# Variants of an antibody Fv against Protein RnfH

Target, Protein RnfH from Haemophilus influenzae (residues unprefixed): MNQINIEIAYAFPERYYLKSFQVDEGITVQTAITQSGILSQFPEIDLSTNKIGIFSRPIKLTDVLKEGDRIEIYRPLLADPKEIRRKRAAEQAAAKDKEKGA

Starting baseline (heavy chain H:, light chain L:, each numbered sequentially): VH: QVQLQQSGPRLVRPSQTLSLTCAISGDDIWSEYSWWSWIRQSPSRGLEWLGRTFPYFFGMDDYAVSVKSRITVNPDTSRNQFTLQLNSVTPEDTALYYCARWLFGDDDDGKGFAYWGQGTLVTVSS VL: QSALTQPASVSGSPGQSITISCTGTSSETRRNIIVSWYQQHPDKAPKVLLYEDSKRPSGVSSRFSGSKSGNTASLTISGLQAEDQADYHCSSAGSRGKHVFGGGTKLTVL

In silico complex, binder last:
């Protein structure tokens, strides 16, 4: 069975995890994550809720890895990005209206 | 609405370090799973991606092979900005430099390099 | 020289359709490329037209469409208009996520 080299990354407050692994060619993202032991080391990671990417691209857990891939496990955002954008757009519009109302 | 505003010198002497700053308004640099890049453009090489950083995800800086030995991209979350440092410049580094945002997520908004700074033309000469 | 090859120029008349190709020529770009397309008017920053080969962001006209066959991606512009005169760039993430751009295509609307 040919082996490939991959990386798995996970950032948490004030620290980071980045390790390289040799895995069998044809392995899925989910299998690579579970075989790495990262879920035992960081029990807060939940593959059903944490967003996961490869080089900043969204992926499915069933996707097959390629040589040199870096799996990136993202921390949850503190707030909904769409709601943050809507709130800031409304604040900017209100500030602009006050400037023009002079 | 997100805006990227660039600043930095327009003339740099050979062998010195080129430093540019990209200030972000309308969003925080660490929010929305944003990856922040520097991209330059010249007549001879066209658009050339140089590197990126992800402030919320340690160890995730990526650099183009052609500049990897000379480049650093640094986030500054306290000032809501990120910088390019390119060491040991030569006249071949003369280019129009852009900062840009790449948004990771399931959302269709902001995908690709959807947000760009205004560009900074940097000349490297004696 | 570029890992993504585009024609240097293309032209068409108003109302016509044109296609701009983008072909992966390096080991990093010959397989599994995922392409985005950018429009750039003179003295302006590039503007994203398509991502993930064929997806359009909000606000981009449906006159812009994308396709891919093998290692060649295509941008098609239908119903050409004068304001379509610009440079067009393709881009893909190469090995280990390092982005590459094609050499660019100058579109002239006659």
């Amino acid at each position: 069975m040919n082996q490939i080299n991959i990386e798995i990354a996970y950032a948490f407050p004030e620290r980071y995890y980045l390790k390289s692994f040799q895995v069998d060619e044809g392995i899925t993202v989910q299998t690579a994550i579970t075989q790495s032991g990262i879920l035992s080391q960081f029990p807060e990671i939940d593959l059903s809720t944490n967003k996961i990417g490869i080089f900043s691209r969204p992926i499915k857990l069933t996707d097959v890895l390629k040589e040199g891939d870096r799996i990136e496990i993202y921390r949850p955002l503190l707030a909904d990005p769409k709601e943050i954008r809507r709130k800031r757009a409304a604040e900017q519009a209100a500030a602009k209206d006050k400037e023009k109302g002079a | 609405q997100v805006q990227l505003q660039q600043s930095g010198p327009r003339l740099v002497r050979p062998s010195q370090t080129l430093s540019l700053t990209c200030a972000i308004s309308g969003d925080d640099i660490w929010s929305e799973y944003s990856w922040w890049s520097w991209i330059r453009q010249s007549p001879s090489r066209g658009l050339e991606w140089l590197g990126r950083t992800f402030p919320y995800f340690f160890g995730m800086d990526d650099y183009a092979v052609s500049v990897k030995s000379r480049i650093t991209v640094n986030p500054d979350t306290s000032r809501n900005q990120f910088t390019l440092q390119l060491n040991s410049v030569t006249p071949e580094d003369t280019a129009l430099y852009y900062c840009a945002r790449w948004l990771f997520g399931d959302d269709d908004d902001g995908k690709g390099f959807a947000y760009w700074g205004q560009g900074t033309l940097v000349t490297v000469s004696s | 020289q570029s890992a993504l090859t585009q024609p240097a120029s293309v032209s068409g008349s108003p109302g016509q359709s044109i296609t701009i190709s983008c072909t992966g020529t390096s080991s990093e770009t010959r397989r599994n490329i995922i392409v985005s397309w950018y429009q750039q008017h003179p003295d302006k920053a590039p503007k994203v037209l398509l991502y993930e080969d064929s997806k359009r962001p909000s606000g981009v006209s449906s006159r812009f469409s994308g396709s891919k066959s093998g290692n060649t991606a295509s941008l098609t512009i239908s119903g050409l208009q004068a304001e379509d005169q610009a440079d067009y760039h393709c881009s893909s993430a190469g090995s280990r996520g390092k982005h590459v751009f094609g050499g660019g295509t100058k579109l002239t609307v006659l």

None of these binders has been made or tested; all structures and outcomes are computed predictions.

## 1. H:W102Y/H:D106L

Is it true, as my colleague thinks, that H:W102Y/H:D106L binds more poorly than the baseline?

Result: No, predicted binding is comparable, and the baseline stays. In CDR-H3, H:Y102 loses the tryptophan's hydrogen bond to the S56 backbone. H:L106 trades a salt bridge with K51 for packing against S56, P58 and Y74. The pose shifts, and the new packing may offset the lost polar contacts.

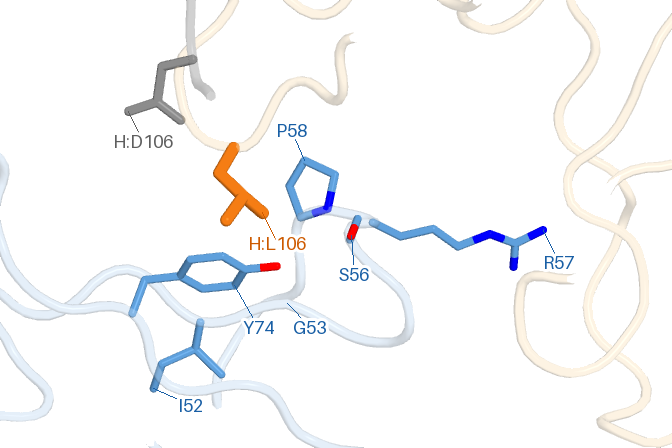
H:D106L near target S56, P58 and Y74, with the old binder overlaid on the new pose (old side chain gray, new orange, target blue). In every panel, a dashed line is a polar contact in that particular model; the text follows the consensus of the predictions, so the two can differ.

## 2. H:Y33M/H:F54W/H:F104L/H:G105I

Is binding preserved in the H:Y33M/H:F54W/H:F104L/H:G105I variant?

Result: No, it is predicted to fall, and the edits are dropped. In the baseline, H:Y33, H:F54 and H:F104 all rest against Y74, while H:G105 grazes P58. The variant has no reliable pose; disruption of this aromatic cluster is a plausible cause.

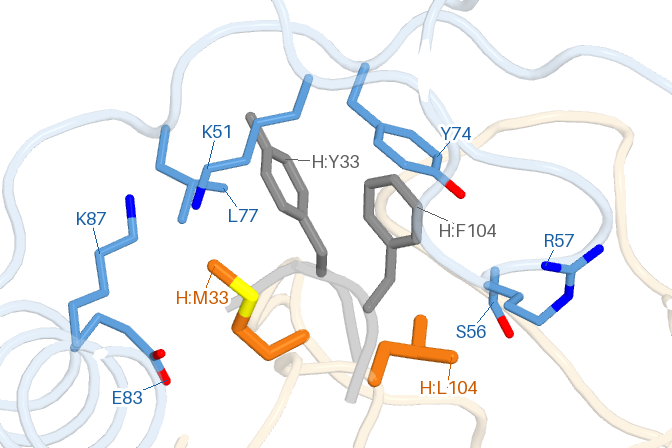
H:Y33M/H:F104L with target K51, S56, R57, Y74 and L77.

## 3. H:F57Y/H:M60F

True or false: with H:F57Y/H:M60F, the binder no longer binds as well as the baseline.

Result: True, it is predicted to bind less well, so the baseline holds. In CDR-H2, H:F57 lies against A9, Y10, A11, E72 and Y74, and H:M60 against A9 and R70. Larger side chains may crowd these strands, but the new pose is too uncertain to tell.

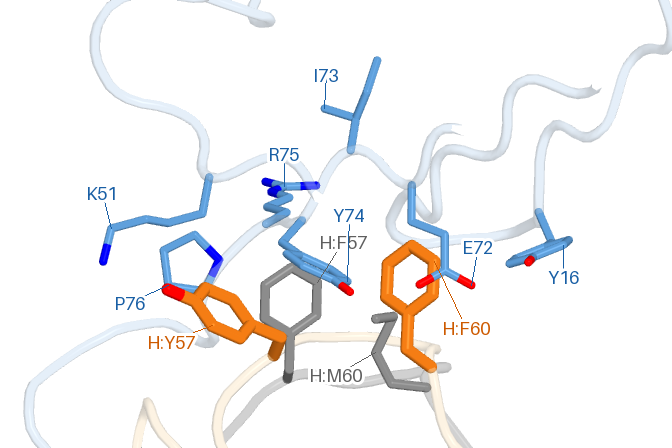
H:F57Y/H:M60F with target Y16, E72 and Y74, the old binder overlaid on the new pose.

## 4. H:E32D/L:N32R

In the computational model, does H:E32D/L:N32R tighten or loosen the complex?

Result: It tightens the modelled complex and becomes the baseline. Where H:E32 only brushes L77, the shorter H:D32 packs against P81 and forms a salt bridge with R85, which also pairs with H:D27. L:R32, like the asparagine, hardly reaches K66. The contacts point toward the heavy-chain edit, though neither is tried alone.

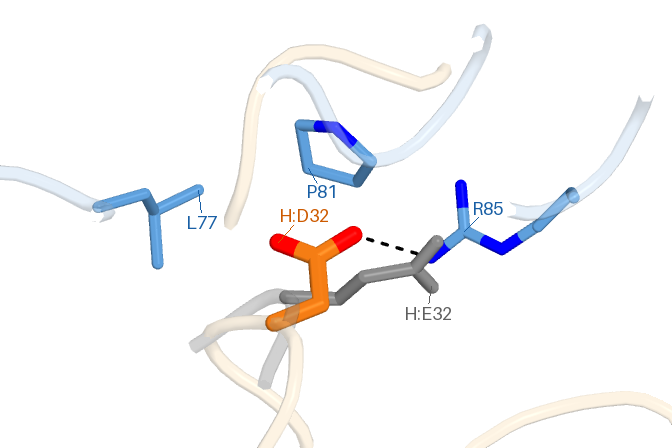
H:E32D with target L77, P81 and R85.

## 5. L:R30L/L:G94F

Rate L:R30L/L:G94F: helps, hurts, or neutral?

Result: It hurts predicted binding badly and is discarded. In the baseline, L:R30 skims K66 and E67, and L:G94 has no lasting target contact. No dependable pose emerges, and these sparse contacts do not explain the loss. CDR-L3 may need glycine's small size or flexibility.

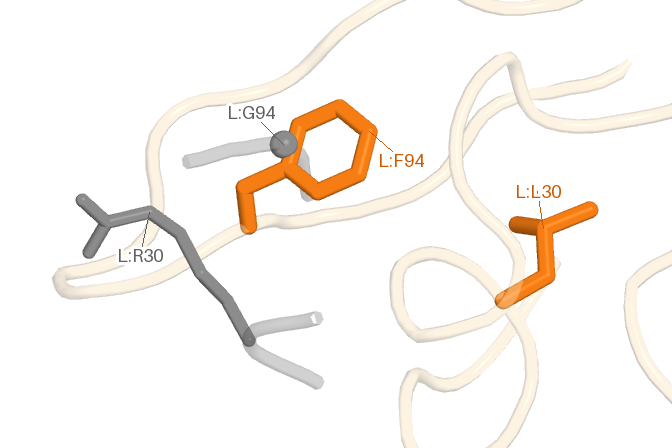
L:R30L/L:G94F, the old binder overlaid on the new pose, with no target residue near enough to draw.

## 6. H:Y33L/H:Y56M/H:G59F/H:R101E

True or false: H:Y33L/H:Y56M/H:G59F/H:R101E would outperform the baseline.

Result: False, it is predicted to underperform by a wide margin, and the baseline stays. H:Y33 and H:Y56 hydrogen-bond to the target backbone from R75 to L77, which leucine and methionine side chains cannot do. H:G59 grazes Y16, and H:R101 sits near the like-charged R85. Any relief from reversing that charge seems outweighed, but without a trustworthy pose the cause stays open.

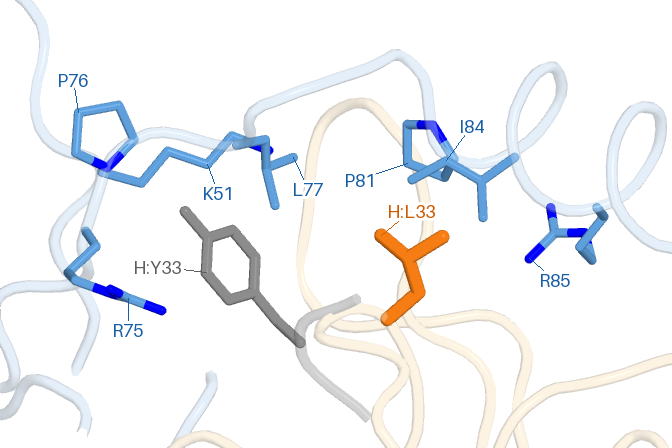
H:Y33L with target K51, R75, P76 and L77.

## 7. H:F57Y/L:R31E

My colleague expects H:F57Y/L:R31E to bind more poorly than the baseline. Do you agree?

Result: No, computed binding is comparable, and neither edit is kept. H:Y57 retains most of its packing and adds hydrogen bonds to the backbone of A9, Y10, A11 and I73. L:E31 removes a like-charge approach to R57 and swaps a salt bridge with D69 for one with K66. Lost hydrogen bonds to S56 and R75 may cancel the gains. Tolerance of H:Y57 here casts suspicion on H:M60F in variant 3.

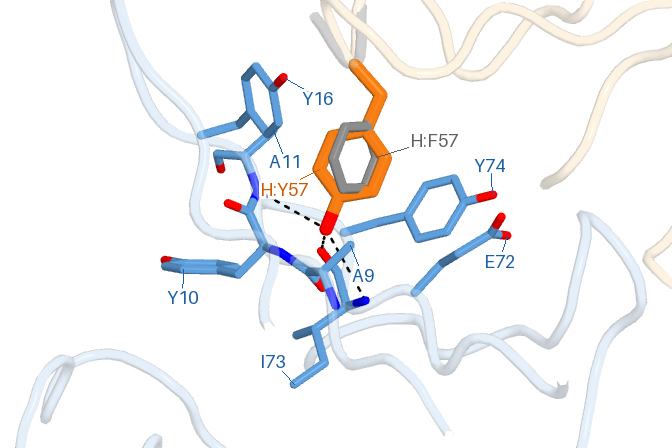
H:F57Y with target A9, Y10, A11, E72 and I73.

## 8. L:I33Y/L:I34G

Is binding preserved in the L:I33Y/L:I34G variant?

Result: Preserved and improved in the prediction, making this the baseline. Neither CDR-L1 isoleucine holds a steady target contact, whereas L:Y33 packs against I54 and R57. An aromatic ring suits both a hydrophobic side chain and arginine's flat face. L:G34 makes no steady contact but may give the ring room. H:W102 gains a hydrogen bond to S56, while the R85 salt bridges from variant 4 disappear.

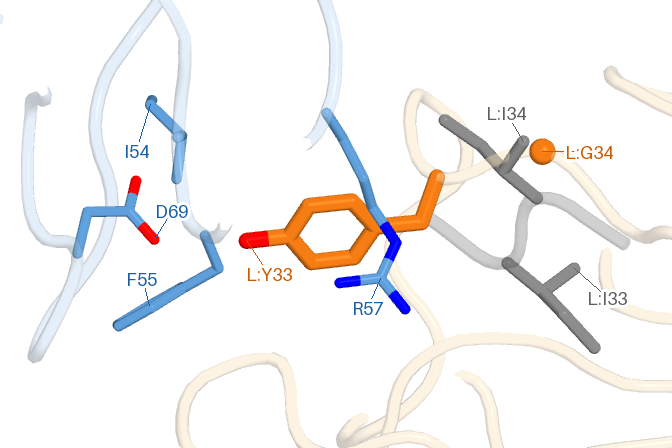
L:I33Y/L:I34G with target I54, F55, R57 and D69, the old binder overlaid on the new pose.

## 9. H:M60V/L:S92E

True or false: with H:M60V/L:S92E, the binder no longer binds as well as the baseline.

Result: True, predicted binding is far weaker, and the edits are dropped. H:M60 spans A9, Y16 and R70, but the shorter valine reaches only R70. L:E92 loses the serine's faint contact with R57, and H:W35 loses its E72 packing and Y74 hydrogen bond. Either reduced reach or a poorly accommodated charge could be responsible.

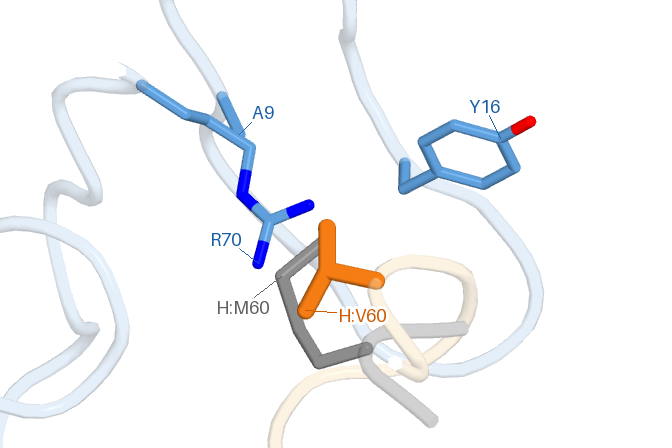
H:M60V with target A9, Y16 and R70.

## 10. H:S31K/H:F57N/H:M60F/L:R96F

In the model, does H:S31K/H:F57N/H:M60F/L:R96F tighten or loosen the complex?

Result: It greatly loosens the modelled complex, so the baseline stands. In a different pose, L:F96 packs around E7 and G68 but cannot replace arginine's salt bridge to E7. H:N57 leaves Y10, A11 and E72 for Y74, H:F60 spreads onto A11, E72 and Y74 while leaving R70, and H:K31 has no stable contact. The new packing apparently cannot repay what is lost.

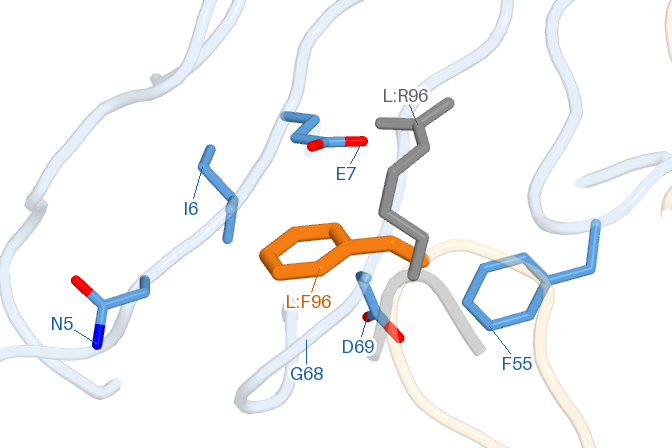
L:R96F with target E7, F55, G68 and D69, the old binder overlaid on the new pose.

## 11. H:Y56G/H:F58P

Rate H:Y56G/H:F58P: helps, hurts, or neutral?

Result: Neutral in the prediction, leaving the baseline unchanged. H:G56 gives up the tyrosine's packing and hydrogen bonds along R75 to L77. H:P58 still packs against Y16 and adds a backbone hydrogen bond to it. New contacts elsewhere, including a salt bridge from H:D27 to R88, may compensate.

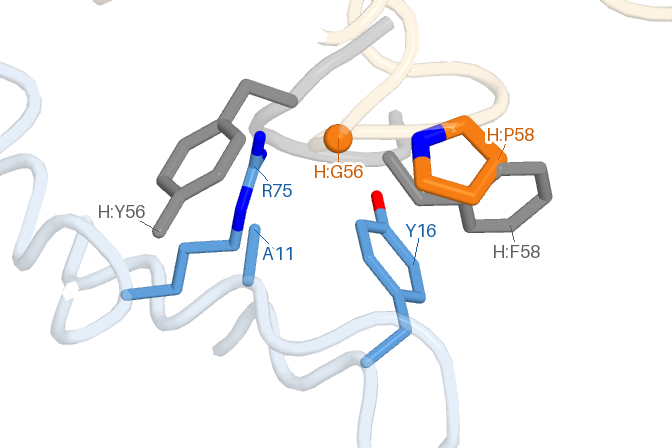
H:Y56G/H:F58P with target A11, Y16 and R75, the old binder overlaid on the new pose.

## 12. H:D28S/H:S31K

True or false: H:D28S/H:S31K would outperform the baseline.

Result: False, the two are expected to tie, and the baseline stays. Neither H:D28 nor H:S28 engages the target steadily. H:K31 packs against P81, where serine only skims L77, but hydrogen bonds from H:W35 to Y74 and H:W102 to S56 vanish. Peripheral gains seem to balance central losses.

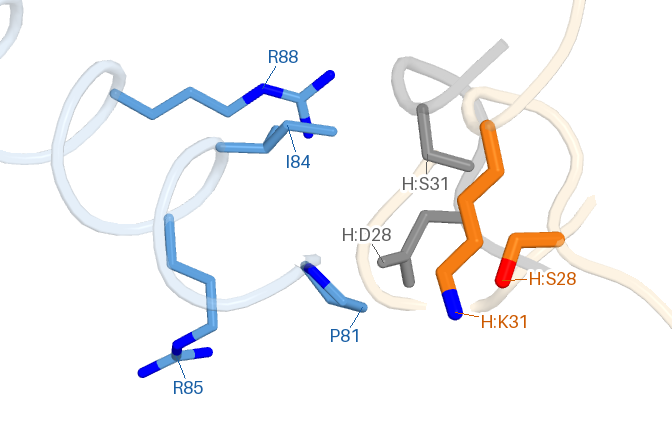
H:D28S/H:S31K with target P81, I84, R85 and R88.

## 13. H:F57G/H:K111S

Is it true, as my colleague thinks, that H:F57G/H:K111S binds more poorly than the baseline?

Result: Probably, according to the prediction, so it is not adopted. H:G57 merely brushes A11, losing the ring's packing against Y10, A11 and E72. H:S111 lightly touches S56, R57 and P58, where lysine has no steady contact. That seems a poor exchange, especially as H:W35 loses contacts with E72 and Y74, and H:D106 its K51 salt bridge.

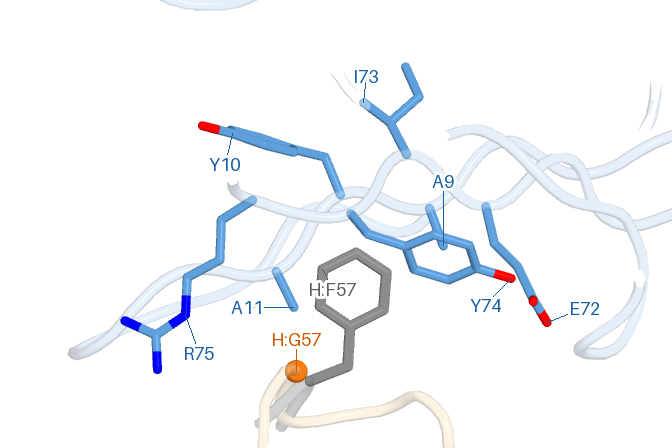
H:F57G with target A9, Y10, A11 and E72.

## 14. H:W30D/H:F57G/H:F58P/H:K111S

Is binding preserved in the H:W30D/H:F57G/H:F58P/H:K111S variant?

Result: Predicted binding is preserved and improved, and all four edits enter the baseline. H:D30 loses the tryptophan's packing against I84, H:G57 and H:S111 make only glancing contacts, and H:P58 stays against Y16. The pose shifts: H:Y56 meets P13, H:W102 packs against R57, and H:D62 forms a salt bridge with R70, although H:M60 leaves Y16 and H:F104 leaves K51.

Adding H:W30D/H:F58P thus turns variant 13's probable loss into a gain. Adjacent glycine and proline may reshape CDR-H2, but their effect cannot be separated from that of H:W30D.

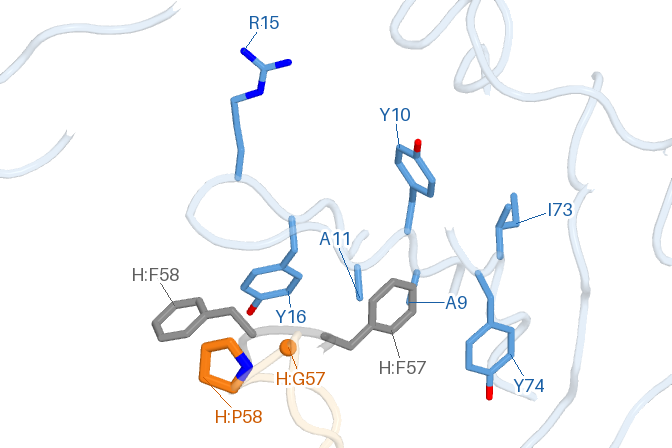
H:F57G/H:F58P with target A9, A11, Y16 and Y74.

## What the predictions favor

Variant 14 is the best overall, with predicted binding far better than the start and a confidently modelled interface. It carries H:W30D/H:E32D/H:F57G/H:F58P/H:K111S and L:N32R/L:I33Y/L:I34G.

Final sequence: VH: QVQLQQSGPRLVRPSQTLSLTCAISGDDIDSDYSWWSWIRQSPSRGLEWLGRTFPYGPGMDDYAVSVKSRITVNPDTSRNQFTLQLNSVTPEDTALYYCARWLFGDDDDGSGFAYWGQGTLVTVSS VL: QSALTQPASVSGSPGQSITISCTGTSSETRRRYGVSWYQQHPDKAPKVLLYEDSKRPSGVSSRFSGSKSGNTASLTISGLQAEDQADYHCSSAGSRGKHVFGGGTKLTVL

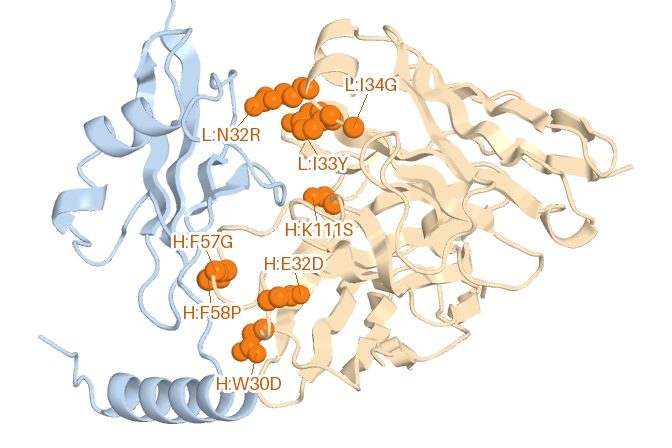
The final complex, with the target pale blue, the binder pale orange and side chains that differ from the start as orange spheres.

The predictions favor an aromatic core, with H:Y33, H:W35, H:F54 and H:F104 around target Y74, and H:W102, H:F104 and L:Y33 on the loop containing R57. Complementary charges flank it: L:R96 with E7, H:D62 with R70, and L:R32 with D69. In CDR-H2 they favor a long, flexible H:M60 over A9 and R70, and compact H:G57 and H:P58 together, in the company of H:D30.

Judging from combined edits, the changes to avoid are removing the ring of H:Y33 or H:F104, replacing H:M60 with valine or phenylalanine, losing the charge of L:R96, and putting bulky residues in place of H:G59, H:G105 or L:G94.